Shaping a minibinder against a bacterial acetyltransferase

The target was an acetyltransferase from Pseudomonadota, annotated as a ribosomal protein N-acetylase. Its site combined a helical stretch rich in methionine and leucine, neighboring strands, and loops carrying many acidic side chains. The binder had 87 residues, arranged as a short N-terminal loop and three helices.

Target sequence: MLIETTDAHFAALIAGGAPEGLTVAEGGVETPEMLEMLRDLSATVGEEFAPNAWMIVEDGEVVGLCSLVRIPYVGDTVMIGYGVAESRRRRGIARRAVADLLDWARADYRVSVVTAETSIHNAPSQRVLEANGFTRSGERTDEEDGELFCWRVEV

Starting binder sequence: MFRLTSAARKYFRKFKKIKKKVKKEVEDVEDEEEVEELEEELEEEILEEVEEDIERNGGIEDFILQFRFLVFVARKLIKMFLEEKRR

Modelled complex:
Amino acid sequence: MLIETTDAHFAALIAGGAPEGLTVAEGGVETPEMLEMLRDLSATVGEEFAPNAWMIVEDGEVVGLCSLVRIPYVGDTVMIGYGVAESRRRRGIARRAVADLLDWARADYRVSVVTAETSIHNAPSQRVLEANGFTRSGERTDEEDGELFCWRVEV
Amino acid sequence: MFRLTSAARKYFRKFKKIKKKVKKEVEDVEDEEEVEELEEELEEEILEEVEEDIERNGGIEDFILQFRFLVFVARKLIKMFLEEKRR
């Protein structure tokens, strides 16, 4: 399930600890540098659009993260990012988390379209998106990340 | 190893770059004219980066969404760092 990530949640994760009342997957859910970036982005856009960041929680354990990497500042399209702790992969966690994120999007009148981008080499992530009803909307080449599939689903 | 999707990495790289430049440049900003100059400079840099993506991939709608979002982020960061400086 998804729990909105507060500033205090980010602080606990950055410090190498666990948010109050939760545990954290073995090996952590992200580097402190990336967690700082997620915290900063969430704070930067938060007055314009909230919620915009979530923890993925399974059995009281933080096992991953979801975020809006682009809010619907113009229009009604969001772009999402997500990841699951390496120690907790291949358990259907990402598929369920994306399903929960789409349930949130369907309930929020500001959002009509959810988009994502995946490496052409990342078959697990592609399957997660396909299982959740995303369809391919195109391809793009990124200077740093290489060849990507673009995905969308109307909500 | 934990890895976010490619979209997350792309936007985080752009966000990090913008934040670093704003933090550095805001230290020398003294008035509203200099704020406007910084905003214009960042807007031009963002435009160049997003145009490279469009030339490679097409998609005028995605260009508008990405461009407007990143410009909003840049302006918000400028405002936030100026408020921090005044405290």
């Amino acid at each position: 399930m998804l729990i909105e990530t507060t500033d205090a949640h980010f602080a606990a994760l950055i410090a190498g600890g666990a948010p109050e009342g939760l545990t954290v997957a073995e090996g952590g859910v992200e580097t402190p540098e990336m967690l700082e970036m997620l915290r900063d982005l969430s704070a930067t856009v938060g007055e314009e659009f909230a919620p915009n960041a979530w923890m993925i929680v399974e059995d009281g354990e933080v096992v991953g993260l979801c975020s809006l990497v682009r809010i619907p500042y113009v229009g009604d399209t969001v772009m999402i990012g997500y990841g699951v702790a390496e120690s907790r992969r291949r358990r259907g966690i990402a598929r369920r988390a994306v399903a929960d994120l789409l349930d949130w999007a369907r309930a929020d009148y500001r959002v009509s379209v959810v988009t994502a981008e995946t490496s052409i080499h990342n078959a697990p992530s592609q399957r997660v998106l396909e299982a959740n009803g995303f369809t391919r909307s195109g391809e793009r080449t990124d200077e740093e990340d290489g060849e990507l599939f673009c995905w969308r689903v109307e909500v | 190893m934990f890895r976010l999707t490619s979209a997350a990495r792309k936007y985080f790289r752009k966000f990090k770059k913008i934040k670093k430049k704003v933090k550095k440049e805001v230290e020398d900003v003294e008035d509203e004219e200099e704020v406007e100059e910084l905003e214009e400079e960042l807007e031009e840099e963002i435009l160049e980066e997003v145009e490279e993506d469009i030339e490679r991939n097409g998609g005028i709608e995605d260009f508008i969404l990405q461009f407007r979002f990143l410009v909003f982020v840049a302006r918000k960061l400028i405002k936030m760092f100026l408020e921090e400086k005044r405290r």

All structures and binding effects described here were inferred by computation, not observed in experiments.

In the starting model, the binder's opening loop ran along the target's strand at Y82. Helix 1 placed aromatic rings against target M37, L41 and V69 and basic side chains near target E117, D142 and D145. Helix 2 reached target R140 and T141, while helix 3 covered target T44, V45 and R70 to V74. Every edit below was made in the binder, and each variant was compared with the incumbent, the best design up to that point.

The first variant combined F2Y and R56H, and the calculation had no real preference between it and the start. In the opening loop, F2 had rested on target V29, E30, L65, G83 and V84, whereas the more polar tyrosine lay against E30 and A85. In helix 2, histidine gave up the arginine's contact with target T141. Neither original arrangement seemed essential.

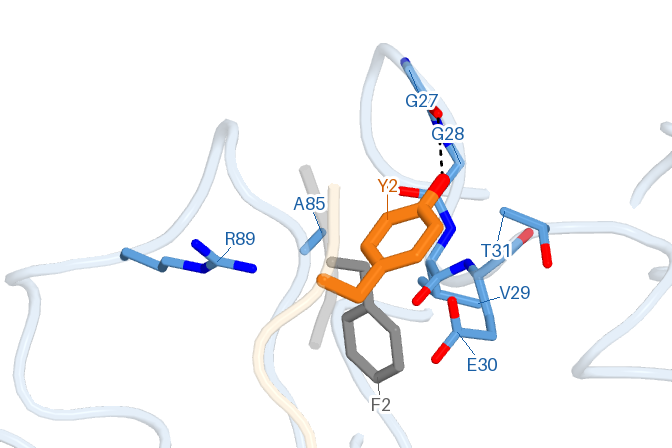
F2Y near target V29, E30 and A85, with the old side chain in gray, the new one in orange and target residues in blue. Only one of the repeated predictions is pictured each time, with dashes for its possible hydrogen bonds; the text counts only contacts that most of the models share.

F2L with R56N also came out about even. Leucine retained the phenylalanine's hydrophobic seat except for target V29, and asparagine found no stable partner. The starting design remained the incumbent.

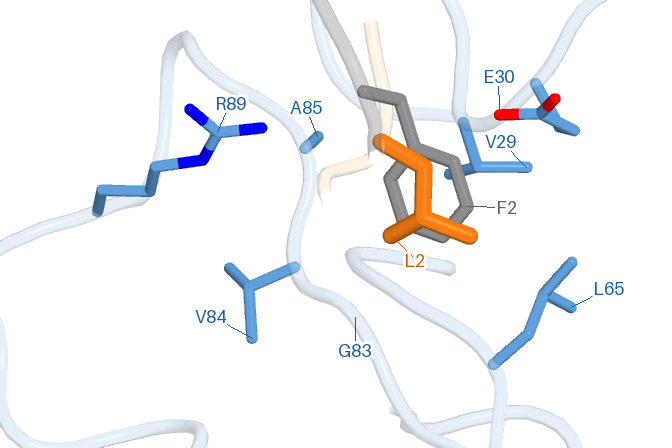
F2L beside target V29, E30, L65, G83 and V84.

Pairing F12A with F15Y in helix 1 was neither favored nor disfavored. Alanine still touched target M34 and M37 but could not reach L38 or V69 as the ring had. Y15 lost target M37, stayed on D40, L41 and T44, and hydrogen-bonded to T44 and the D40 backbone. Opposing effects could have been hidden in this tie, and neither edit was kept.

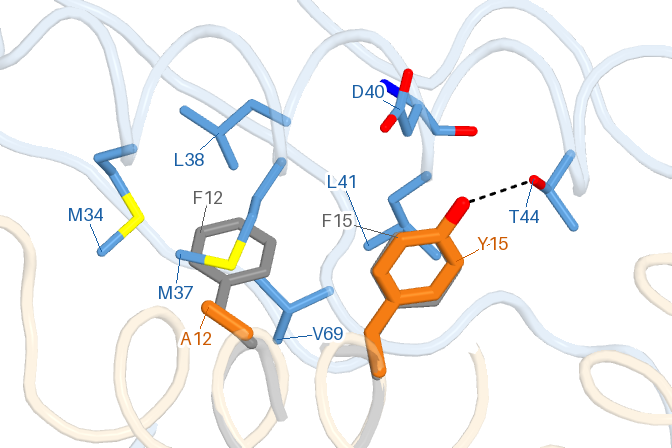
F12A and F15Y facing target M34, M37, L38, D40, L41 and T44.

M1Y with D53E made little difference to the calculation. The backbone of M1 had hydrogen-bonded to target E86 and R89, which tyrosine only grazed. In helix 2, D53 had scarcely reached target R140, and the longer glutamate approached the like-charged D142. Both changes looked unhelpful but were tolerated, perhaps because they lay at the margins of the interface.

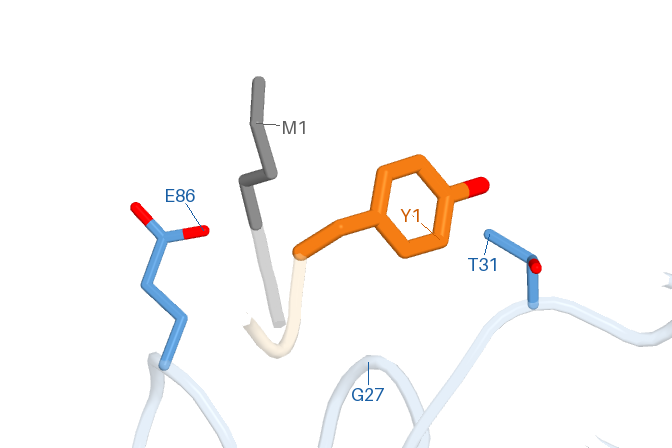
M1Y near target G27, T31 and E86.

N57L with F69E was strongly disfavored. N57 in helix 2 had lain against target R140 and hydrogen-bonded to the T141 backbone, while F69 in helix 3 had covered target V45, R70 and I71. The variant could not be placed reliably on the target, so there were no new contacts to read. Removing a polar link and putting a charge on a largely hydrophobic patch were both plausible causes, which this pair could not separate.

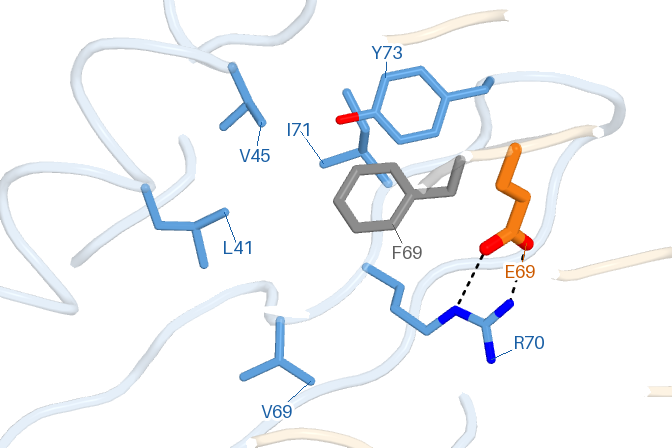
F69E with target V45, V69, R70 and I71.

K10R, in helix 1, was favored by the calculation. Lysine had formed a salt bridge with target E117 while sitting near the positive R140. Arginine kept both relationships and also packed against R140. Flat guanidinium groups can stack despite sharing a charge, which may explain why arginine suited this spot. The variant became the incumbent.

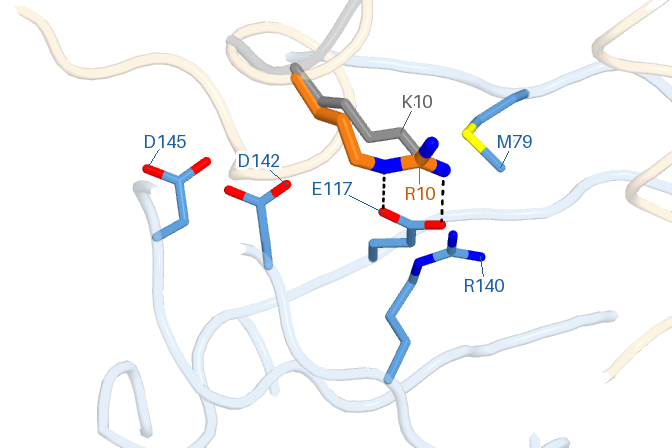
K10R among target M79, E117, R140, D142 and D145.

Next came F12L with K76T, a pair the calculation favored. In the incumbent's model F12 touched only target M34 and M37, while leucine settled against M37, L38 and L41, a natural setting for an aliphatic side chain. In helix 3, threonine replaced the lysine's salt bridge to target E47 with simple packing and stayed against T44. Elsewhere, binder L4 gained contacts with target L38 and Y82, and binder R3 replaced R13 in a salt bridge to target D145. Neither edit could be credited alone, and both joined K10R in the incumbent.

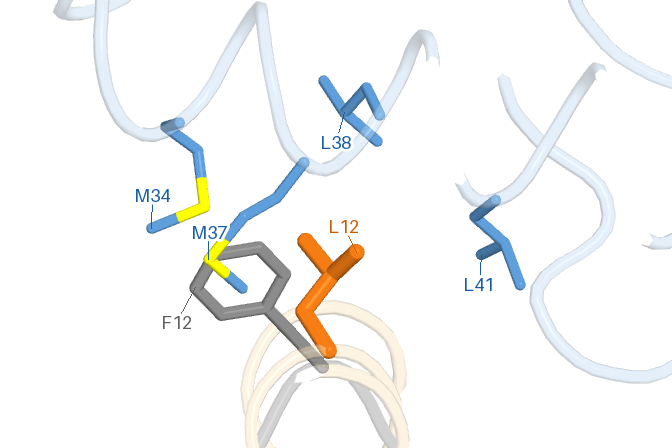
F12L against target M34, M37, L38 and L41.

F15Y, now tried by itself, was disfavored. Tyrosine preserved the ring's packing on target D40, L41 and T44 and made the same hydrogen bonds as before. However, binder R3 and S6 lost their hold on target D145, although binder R13 regained it. The hydroxyl may have nudged helix 1 in a way that the earlier variant, with a small alanine at position 12, could accommodate. Extra hydrogen bonds did not guarantee better predicted binding.

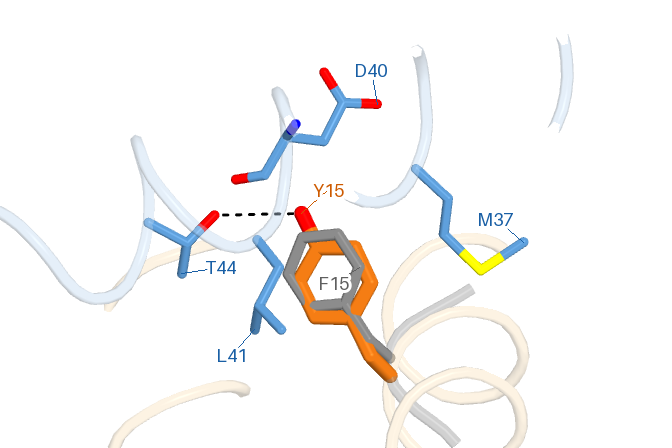
F15Y beside target M37, D40, L41 and T44.

The calculation was indifferent to S6A, at the start of helix 1. Serine had touched target T118, D145 and L148 and hydrogen-bonded to D145. Alanine lost that bond but fitted against E117, T118 and L148, while binder R9 packed onto D145. The hydroxyl appeared dispensable, though with no gain the incumbent stood.

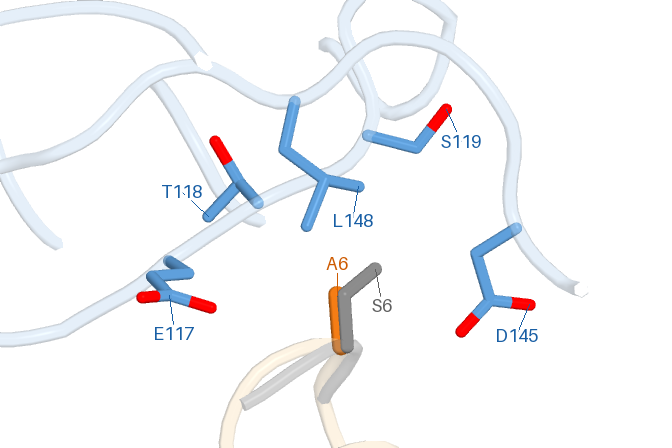
S6A among target E117, T118, D145 and L148.

L12V likewise finished level with the incumbent. The shorter valine touched target M34 and M37 instead of reaching L38 and L41, and binder L65 slipped off target V74. Position 12 thus seemed to accept nonpolar side chains of several sizes, a reason not to attribute the earlier gain to leucine's particular contacts. Leucine stayed.

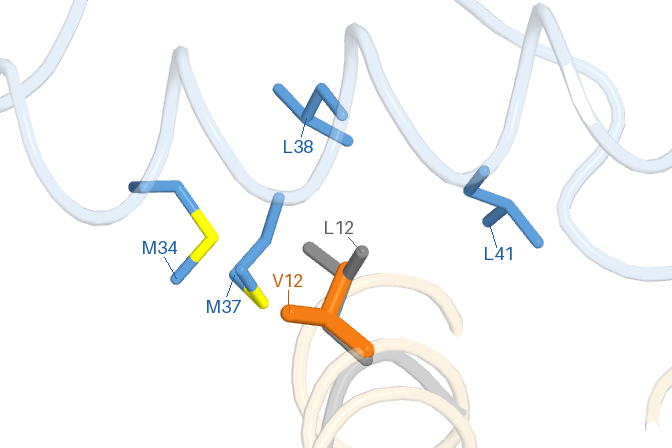
L12V facing target M34, M37, L38 and L41.

F2P with R3G was neither favored nor disfavored. Proline abandoned the ring's broad contact with target V29, E30, L65 and G83 to A85, and merely brushed R89. Glycine removed the salt bridge to target D145, and binder L4 lost target L38. The contacts did not explain so mild a result, but it agreed with the earlier tolerance at position 2. The incumbent was retained.

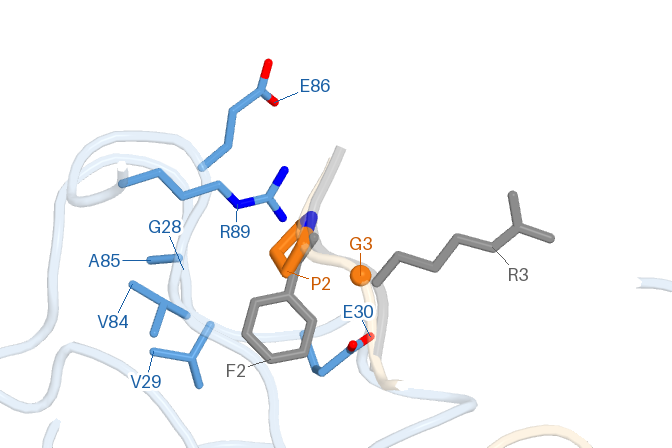
F2P and R3G near target V29, E30, V84, A85 and R89.

A7R was strongly disfavored by the calculation. The alanine in helix 1 had nestled against target M79 and E117. Arginine formed a salt bridge with E117 and packed on R140, but left M79 and brought its charge close to both R70 and R140. The backbone hydrogen bond between binder T5 and target Y82 disappeared, as did the salt bridge from binder R3 to target D145. A residue that suited position 10 was probably too bulky and too positive for this tighter spot one turn away.

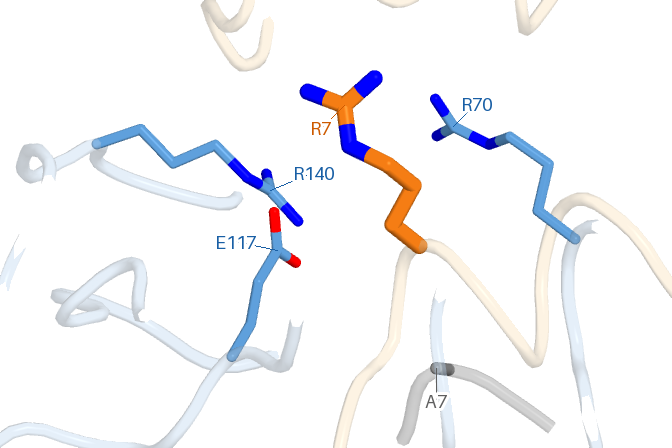
A7R with target R70, E117 and R140, showing the old binder superimposed on the new pose.

The calculation disfavored L4F with Q66E. In the opening loop, phenylalanine kept the leucine's contacts with target L38 and Y82, added L65 and G81, and made a backbone hydrogen bond to E30. Position 66 in helix 3 hardly touched target R70 with either side chain. Meanwhile, binder R3 and S6 lost their bonds to target D145 and binder R9 lost its bridge to E144, although R10 and R13 picked up contacts on that acidic loop. The larger ring may have shifted the start of helix 1, but a cost from the added negative charge could not be excluded.

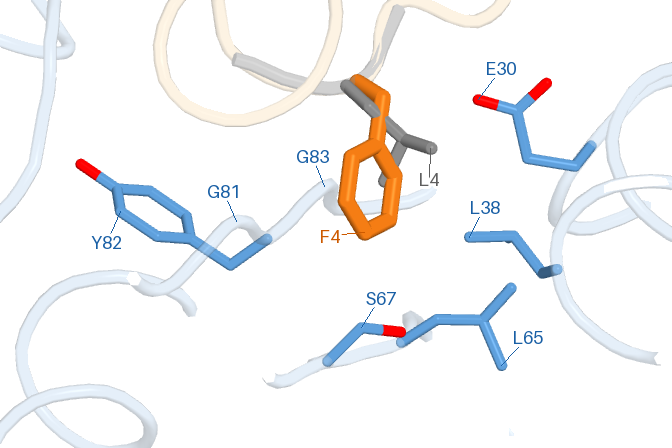
L4F among target E30, L38, L65, G81 and Y82.

N57Q was disfavored. In the incumbent, N57 packed against target T141 and hydrogen-bonded to it, including from backbone to backbone. Glutamine, with the same amide on a longer arm, engaged target R140 instead, and binder D62 gained a salt bridge to that arginine. These new contacts apparently did not make up for T141, suggesting that reach mattered as well as polarity.

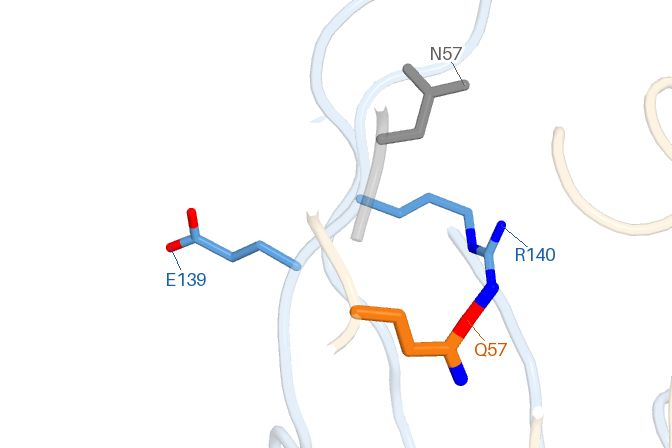
N57Q near target E139 and R140, with the old binder overlaid on the new pose.

N57V with L77M was also disfavored by the calculation. Valine, which has no side-chain hydrogen bonding, left target T141 for S137 and G138. In helix 3, methionine only skimmed target T44, where leucine had packed. Binder D62 again paired with target R140, but binder R3 lost target D145 and binder F72 lost target I71. Either edit could have contributed, though the loss of T141 echoed the glutamine variant.

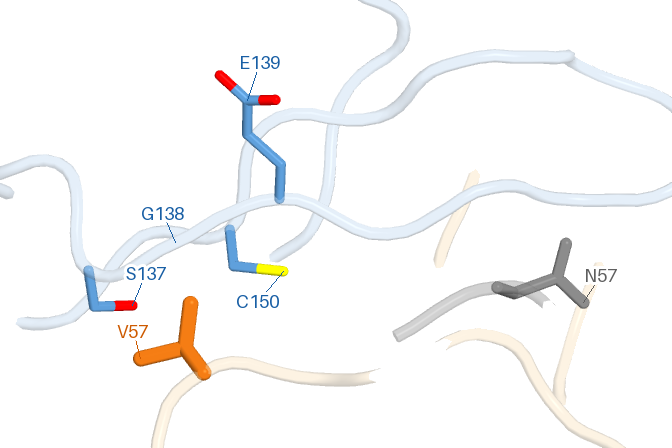
N57V near target S137, G138 and E139, with the old binder superimposed on the new pose.

The best design overall carried K10R, F12L and K76T. The calculation strongly favored it over the start and modelled its interface with confidence.

Final binder sequence: MFRLTSAARRYLRKFKKIKKKVKKEVEDVEDEEEVEELEEELEEEILEEVEEDIERNGGIEDFILQFRFLVFVARTLIKMFLEEKRR

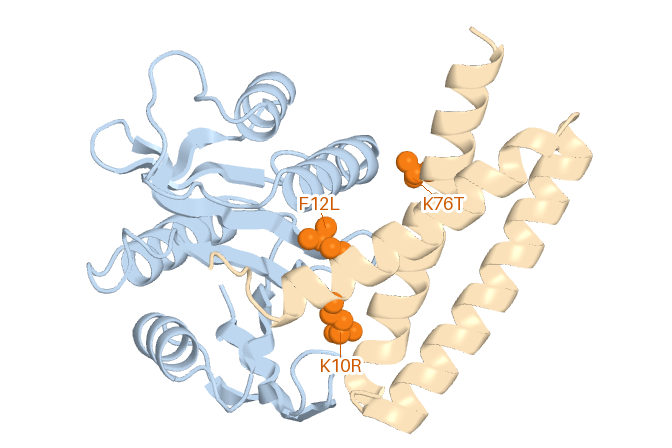
The final complex, with the target in pale blue, the binder in pale orange and the side chains that differ from the start as orange spheres.

Taken together, the predictions favored a binder with a small residue at position 7 against target M79 and E117, arginine at 10 between target E117 and R140, and asparagine at 57 holding target T141. Along the target's helix they favored phenylalanine over tyrosine at 15, at least beside L12, with a nonpolar residue at 12. Threonine at 76 was supported only together with F12L. The best model also relied on binder T5 pairing with the backbone of target Y82, binder Y11, F69 and F72 covering the surface around target V45 and V69 to Y73, and binder R9 and R13 meeting the acidic loop from D142 to D145, although none of these was tested alone. Positions 1 to 3, 6, 53 and 56 tolerated the changes tried. The predictions argued most clearly against a bulky positive residue at 7 and against lengthening N57, and, from paired edits only, against a hydrophobic residue at 57, a charge at 69 or a larger ring at 4.